# Substitutions in a minibinder against a PilZ domain-containing protein

The target was a PilZ domain-containing protein from Acetobacter.

Target sequence: MEAVALMRTRYDRPRNNQTDSLLQFDSVQPSYEHSHEGMRVRRLRGFDSRTGHFPARIGDQCRLAFSAGGVALSARGATLQDVVRVVYLVKDASKLSSCGSFASDALGANRPATTVLVVEKFDRPEIEIELELIARIPEHALSA

Starting binder: MKITFEDAVEILQKILKENPNATVIEIEVEGDTASAEAYDKDGDLLQAYYFVKNEDGELVADVN

Here is the predicted structure of the unmutated complex.
């Protein structure tokens, strides 16, 4: 009975805050949570995974973050077509319009719900955007 | 008429202008409607919004 509440839960979860240092470079990998109402992929950030480099433009970060989201979902048997909500965490909301074509390209015909959270800062100043994806469970995650 | 990503950005910009102390803005878009809330750094609600995209493609705010 908690699916809607989980999807609408205000952000600023303590776990993201205490792990956003450079010493957590490997932890910039997406985190994954599975529940009876869906799966949630968090901390999707658009960087070159080989170098740790973040592109300067928010649109490029958005494209890479969606790509990382697709990879994370595929590891669990889902695709971006299974996404029911995209959460955009942005530092400078005036730049978010640059992400529209990349979001559309990544989601294709899928039209998930959209949540935008404006955050004061990220743990690294070069980060412009972070995504969370909430996807329906493609398998036997049945709940009563 | 569906609310597009560009519509959501427009809503976001309106809210930031009206609420310069907002540190969290939550917008939820479903079909032709959008609900939005702006919060300050202490987590206190600054303003709630409700938008509907009418048949002319205009975003109409309900400030009640």
């Amino acid at each position: 009975m908690e699916a809607v509440a989980l999807m609408r839960t205000r952000y600023d979860r303590p776990r993201n805050n205490q792990t956003d240092s450079l010493l957590q470079f490997d932890s910039v990998q997406p985190s994954y949570e599975h529940s009876h109402e869906g799966m949630r992929v968090r901390r999707l950030r658009g960087f070159d995974s080989r170098t740790g480099h973040f592109p300067a433009r928010i649109g490029d970060q958005c494209r890479l973050a969606f790509s990382a989201g697709g990879v994370a979902l595929s590891a669990r048997g889902a695709t971006l077509q299974d996404v029911v909500r995209v959460v955009y965490l942005v530092k400078d909301a005036s730049k978010l319009s640059s992400c529209g074509s990349f979001a559309s390209d990544a989601l294709g015909a899928n039209r998930p719900a959209t949540t935008v959270l404006v955050v004061e800062k990220f743990d690294r100043p070069e980060i412009e955007i972070e995504l969370e994806l909430i996807a329906r469970i493609p398998e036997h995650a049945l709940s009563a | 008429m569906k609310i597009t990503f560009e519509d959501a950005v427009e809503i976001l910009q309106k809210i930031l202008k009206e609420n310069p102390n907002a540190t969290v803005i939550e917008i939820e878009v479903e079909g032709d409607t959008a609900s939005a809330e702006a919060y300050d750094k202490d987590g206190d609600l600054l303003q709630a919004y409700y938008f509907v995209k009418n048949e002319d493609g205009e975003l109409v705010a309900d400030v009640n």

All structures were modelled, and their effects on binding were predicted rather than measured.

## The binder's strands and first helix

Serine in place of Glu37 ranked about level with the starting design, which remained the template. This second-strand glutamate had no consistent target contact, and the variant could not be placed reliably.

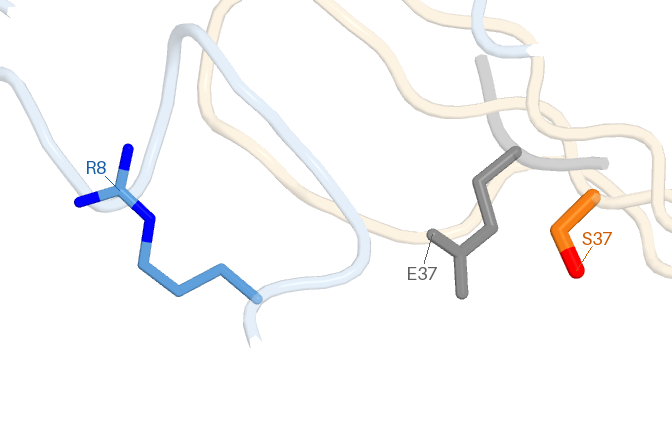
Serine in place of binder Glu37, with target Arg8 (old side chain gray, new orange, target blue). Each close-up shows one of several predicted models, with close polar atoms joined by dashes; the text counts only contacts that most of the models share.

Isoleucine in place of Val9, valine in place of Ile27 and tyrosine in place of Glu37 also left the ranking essentially unchanged. Helical Ile9 still rested against target Leu96 and Ser97, and Tyr37 found no lasting partner. In a shifted pose, first-strand residue 27 moved its backbone hydrogen bond from target Val116 to Thr114.

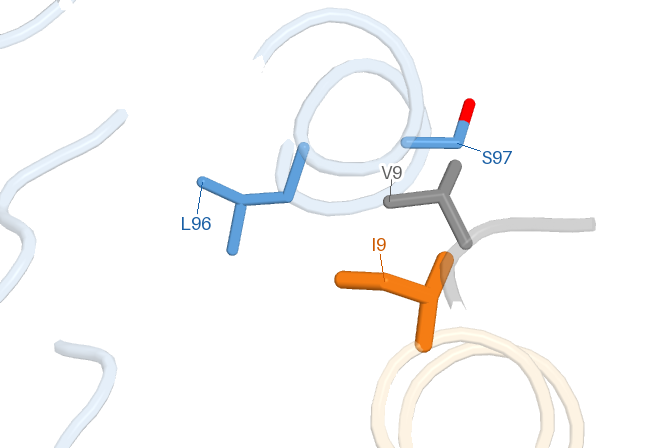
Isoleucine in place of binder Val9, with target Leu96 and Ser97.

With glutamate in place of Asp7 and aspartate in place of Glu28, the design ranked far higher and became the template. Helical position 7 made no consistent contact in either form. Glu28 had formed salt bridges with target Arg8 and Arg85; as the pose shifted, Asp28 kept the Arg85 bridge and hydrogen-bonded to target Thr115. The shorter acid may have fitted the target strand better, although neither substitution was tested alone.

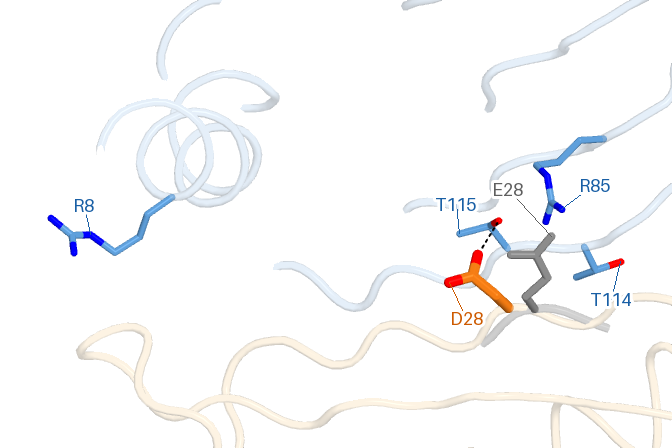
Aspartate in place of binder Glu28, with target Arg8, Arg85, Thr114 and Thr115.

Isoleucine in place of Phe5, asparagine in place of Ile27 and aspartate in place of Gly43 ranked far lower, with no reliable pose. Helical Phe5 had nestled among target Tyr88, Leu96, Cys99 and Gly100, Ile27 had paired with target Val116, and loop Gly43 had only grazed target Arg15. Losing the aromatic ring or the strand-favoring isoleucine could have contributed.

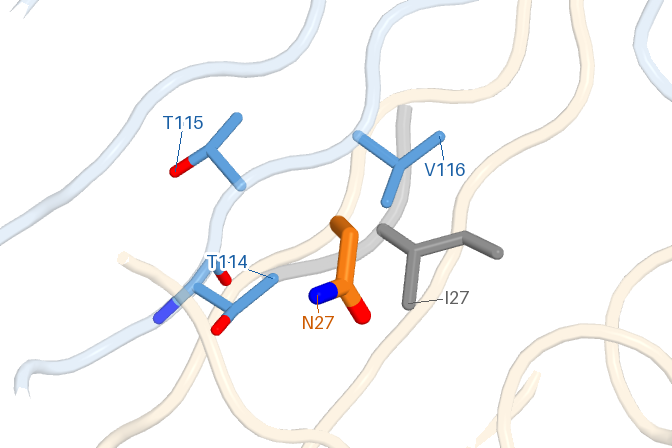
Asparagine in place of binder Ile27, overlaid on the earlier pose, with target Thr114, Thr115 and Val116.

## The strand edge and the nearby helix

A design with valine in place of Ile25 and tyrosine in place of Asp42 ranked lower. Val25 preserved both the backbone hydrogen bond and the packing with target Val118, and loop position 42 remained without a regular partner. These contacts did not explain the decline.

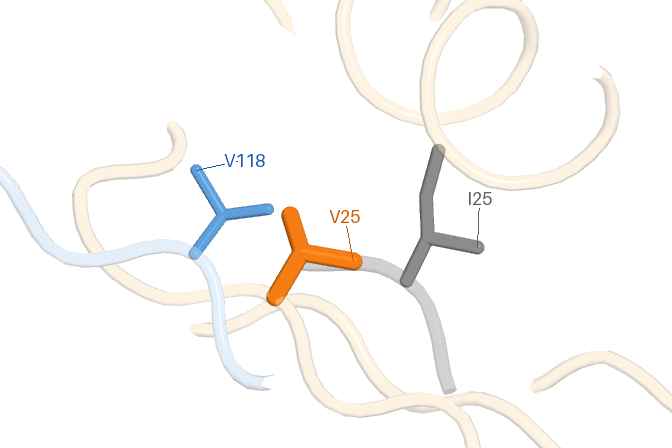
Valine in place of binder Ile25, with target Val118.

Valine in place of Ile25, combined with alanine in place of Glu26, ranked far lower and yielded no trustworthy pose. Glu26 had only brushed target Thr115, Val116 and Leu117. Shortening adjacent side chains may have left the strand edge poorly supported.

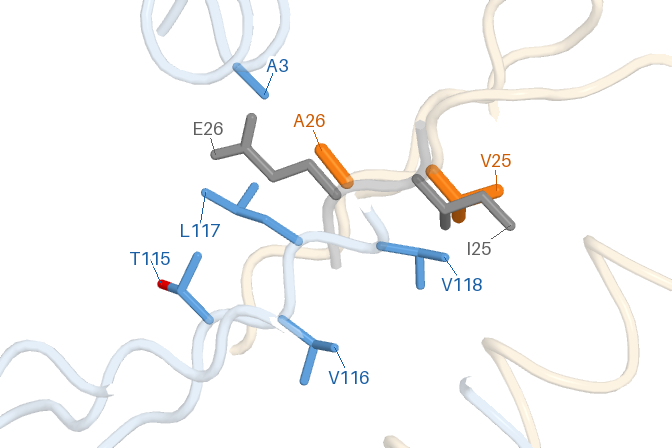
Alanine in place of binder Glu26 and valine in place of Ile25, with target Ala3 and Thr115 through Val118.

The design carrying valine in place of Ile15, valine in place of Thr23 and glutamine in place of Glu26 ranked higher and replaced the template. Light contacts along the strand became packing, Val23 against target Glu120 and Gln26 against target Leu117, while helical position 15 still had no consistent partner. The pose shifted, and binder Asp28 lost its salt bridge to target Arg85. Removing a charge beside the nonpolar leucine plausibly helped, but its share was not isolated.

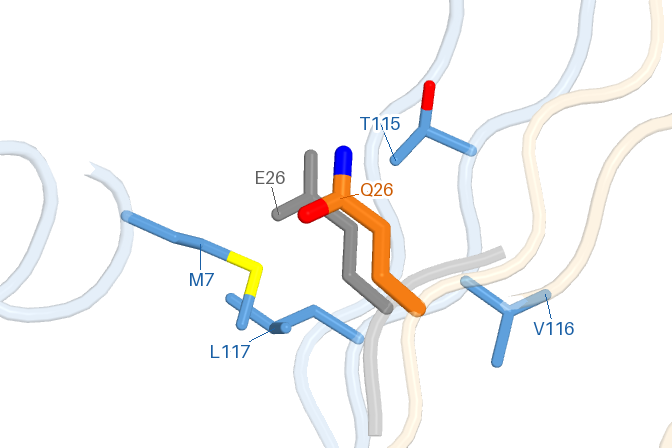
Glutamine in place of binder Glu26, with target Met7, Thr115, Val116 and Leu117.

Valine in place of Leu16 alone ranked higher and was carried into the template. The helical leucine had packed against target Ala93, which valine scarcely reached. The smaller side chain may have eased crowding, but the contacts showed no clear gain.

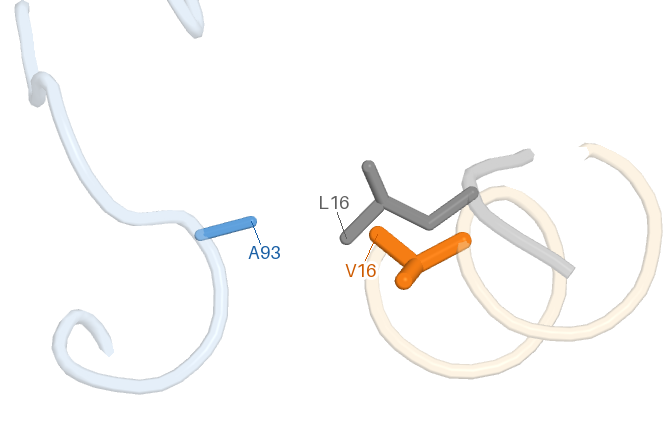
Valine in place of binder Leu16, with target Ala93.

## The hydrophobic face and strand pairing

Glutamate in place of Lys2 with leucine in place of Phe5 ranked far lower. Loop residue 2 only skimmed target Arg111 with either charge. In a shifted pose, Leu5 retained target Tyr88 and Leu96 but lost Cys99 and Gly100, suggesting that it covered the site less fully than the flat ring.

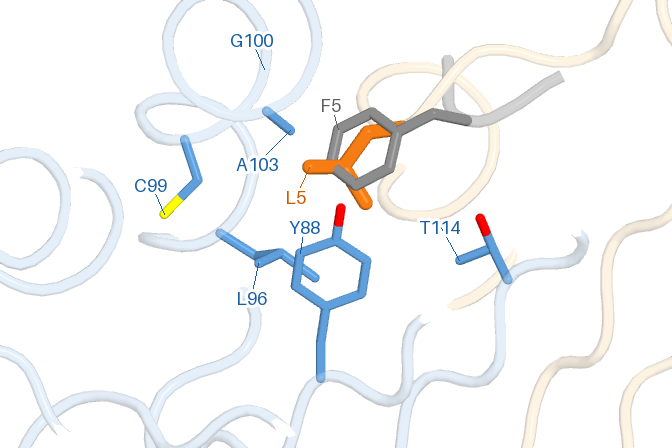
Leucine in place of binder Phe5, with target Tyr88, Leu96, Cys99, Gly100, Ala103 and Thr114.

The ranking was also far lower with isoleucine in place of Leu12 and methionine in place of Val24. Helical Leu12 had spanned target Ala93, Leu96 and Val118, whereas Ile12 met Val116 instead. Met24 exchanged glancing contacts with target Val118 and Glu120 for packing on Arg13. Binder Ile27 gained packing on target Val116, but Val29 lost its packing on Thr114. Isoleucine's branching near the backbone may have spoiled the helix's fit.

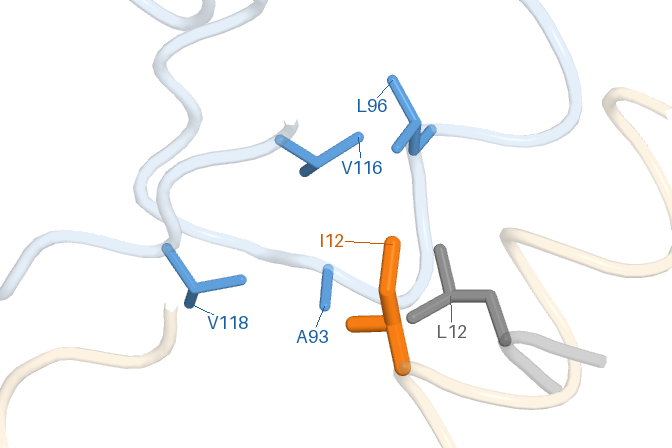
Isoleucine in place of binder Leu12, with target Ala93, Leu96, Val116 and Val118.

Glutamine in place of Ala8 and arginine in place of Ile27 ranked far lower. The binder adopted a different pose, with helical Gln8 newly grazing target Arg111. Arg27 packed and hydrogen-bonded against target Thr114, moving its backbone pairing there from Val116. A long, charged side chain probably suited this largely nonpolar stretch poorly.

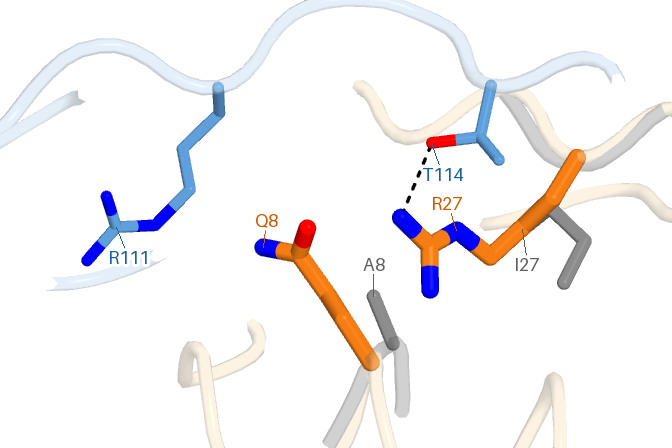
Arginine in place of binder Ile27 and glutamine in place of Ala8, with target Arg111 and Thr114 and the old binder overlaid on the new pose.

Tyrosine in place of each of Phe5, Leu12 and Glu30 ranked far lower. The pose shifted: Tyr5 hydrogen-bonded to target Tyr88 but lost Cys99, and Tyr12 traded target Leu96 for Ser94. On the strand, Glu30's salt bridge to target Arg85 gave way to a hydrogen bond and packing on Arg85 and Ala113, while binder Val29 stopped packing on target Thr114. The new contacts apparently did not offset the lost charge pairing and nonpolar fit.

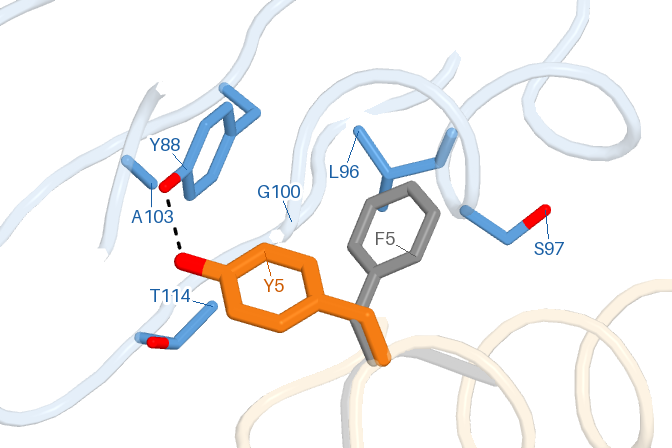
Tyrosine in place of binder Phe5, with target Tyr88, Leu96, Ser97 and Gly100 and the old binder overlaid on the new pose.

A design combining tyrosine in place of Phe5, leucine in place of Ile25 and arginine in place of Glu30 ranked far lower and could not be positioned with confidence. It altered the residues facing target Tyr88, Val118 and Arg85 at once. Repulsion between Arg30 and target Arg85 was one possible cause.

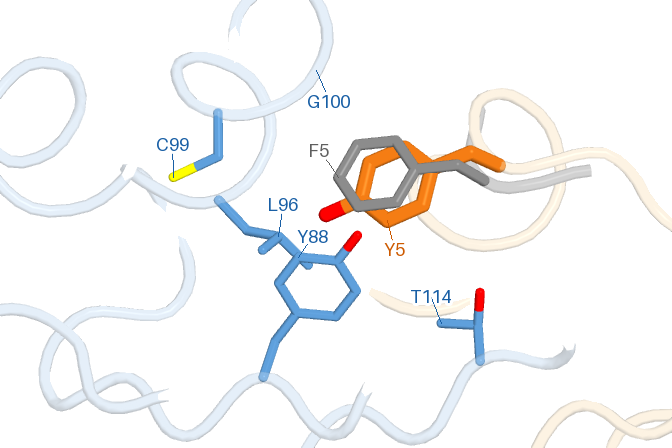
Tyrosine in place of binder Phe5, overlaid on the earlier pose, with target Tyr88, Leu96, Cys99 and Gly100.

Valine in place of Phe5 and leucine in place of Ile25 likewise ranked far lower. Val5 left the aromatic site for target Ser104, and Leu25 paired with target Val116 instead of Val118. Binder Gln13 and Val16 gained contacts with target Ser97 and Ala93, respectively, but Val9 lost Leu96 and Leu12 lost Ala93 and Val118. Valine may have been too small to anchor the helix.

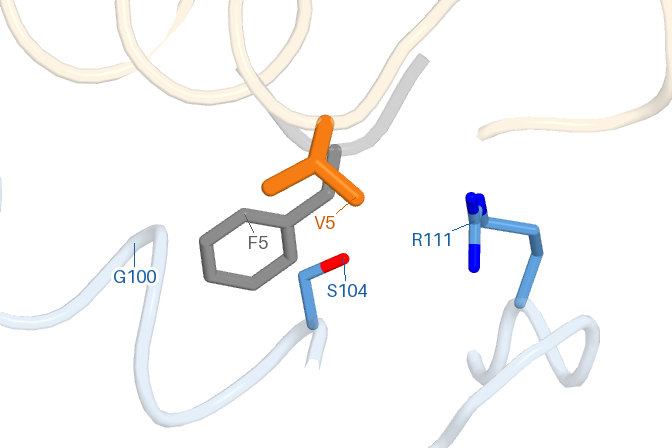
Valine in place of binder Phe5, with target Gly100, Ser104 and Arg111 and the old binder overlaid on the new pose.

With glutamate in place of Val24, methionine in place of Gln26 and phenylalanine in place of Ile27, the design ranked lower. Glu24 made only slight contacts, Met26 reached beyond target Leu117 to Arg10 and Tyr11, and Phe27 added packing to its backbone bond with target Val116. Binder Leu12 moved from target Leu96 to Val116, and Val29 lost packing on Thr114, suggesting that the added bulk disturbed its neighbors.

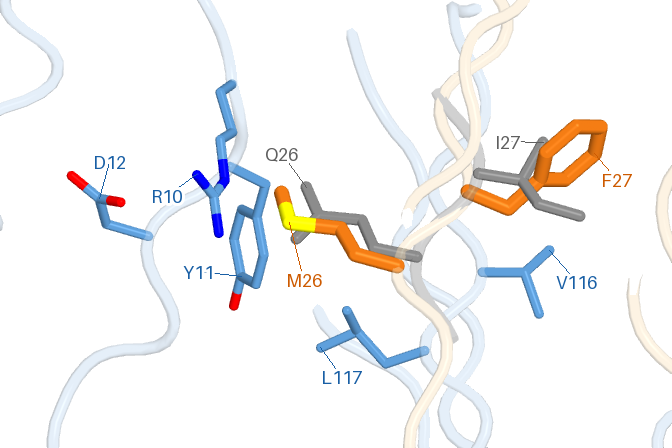
Methionine in place of binder Gln26 and phenylalanine in place of Ile27, with target Arg10, Tyr11, Asp12, Val116 and Leu117 and the old binder overlaid on the new pose.

Tyrosine in place of Phe5, as the sole substitution, ranked far lower. It kept phenylalanine's packing partners and added a hydrogen bond to the backbone of target Leu96, although the pose shifted. Accommodating a polar hydroxyl in this nonpolar site may have cost more than the bond returned.

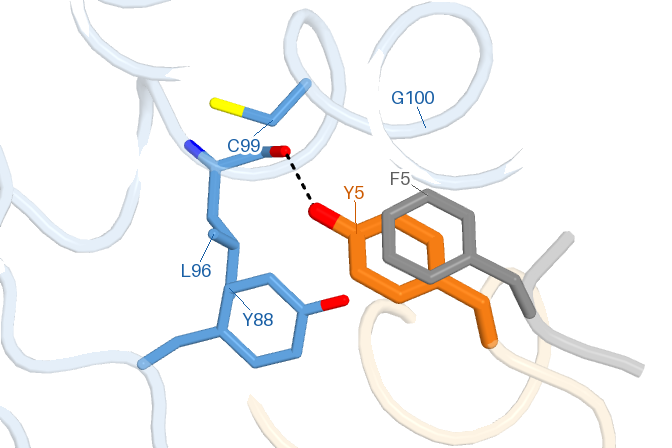
Tyrosine in place of binder Phe5, with target Tyr88, Leu96, Cys99 and Gly100.

## The interface as a whole

The best design carried Glu7, Val15, Val16, Val23, Gln26 and Asp28. It ranked far higher than the start, and its interface was predicted with confidence.

Final binder: MKITFEEAVEILQKVVKENPNAVVIQIDVEGDTASAEAYDKDGDLLQAYYFVKNEDGELVADVN

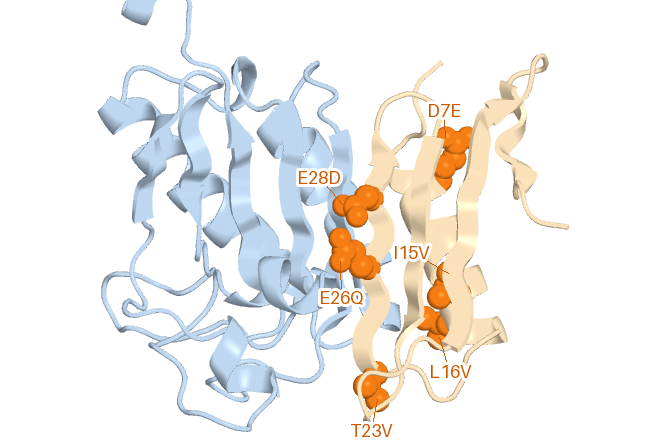
The final complex, with the target pale blue, the binder pale orange and substituted side chains as orange spheres.

The predictions favored a nonpolar helix face, with Phe5 against target Tyr88, Leu96, Cys99 and Gly100, Val9 against Leu96 and Ser97, and Leu12 against Ala93, Leu96 and Val118. Valine was preferred to leucine at binder position 16.

They also favored a strand whose branched hydrophobic residues, Ile25, Ile27 and Val29, paired through the backbone with target Val118, Val116 and Thr114. Around these, uncharged Val23 and Gln26 packed on target Glu120 and Leu117, while acidic Asp28 and Glu30 engaged target Thr115 and Arg85.

The clearest substitution to avoid was tyrosine at position 5. Aliphatic residues there, replacements of Leu12, Ile25 or Glu30, and polar or bulky residues at 27 also accompanied lower rankings, though only in combination with other substitutions.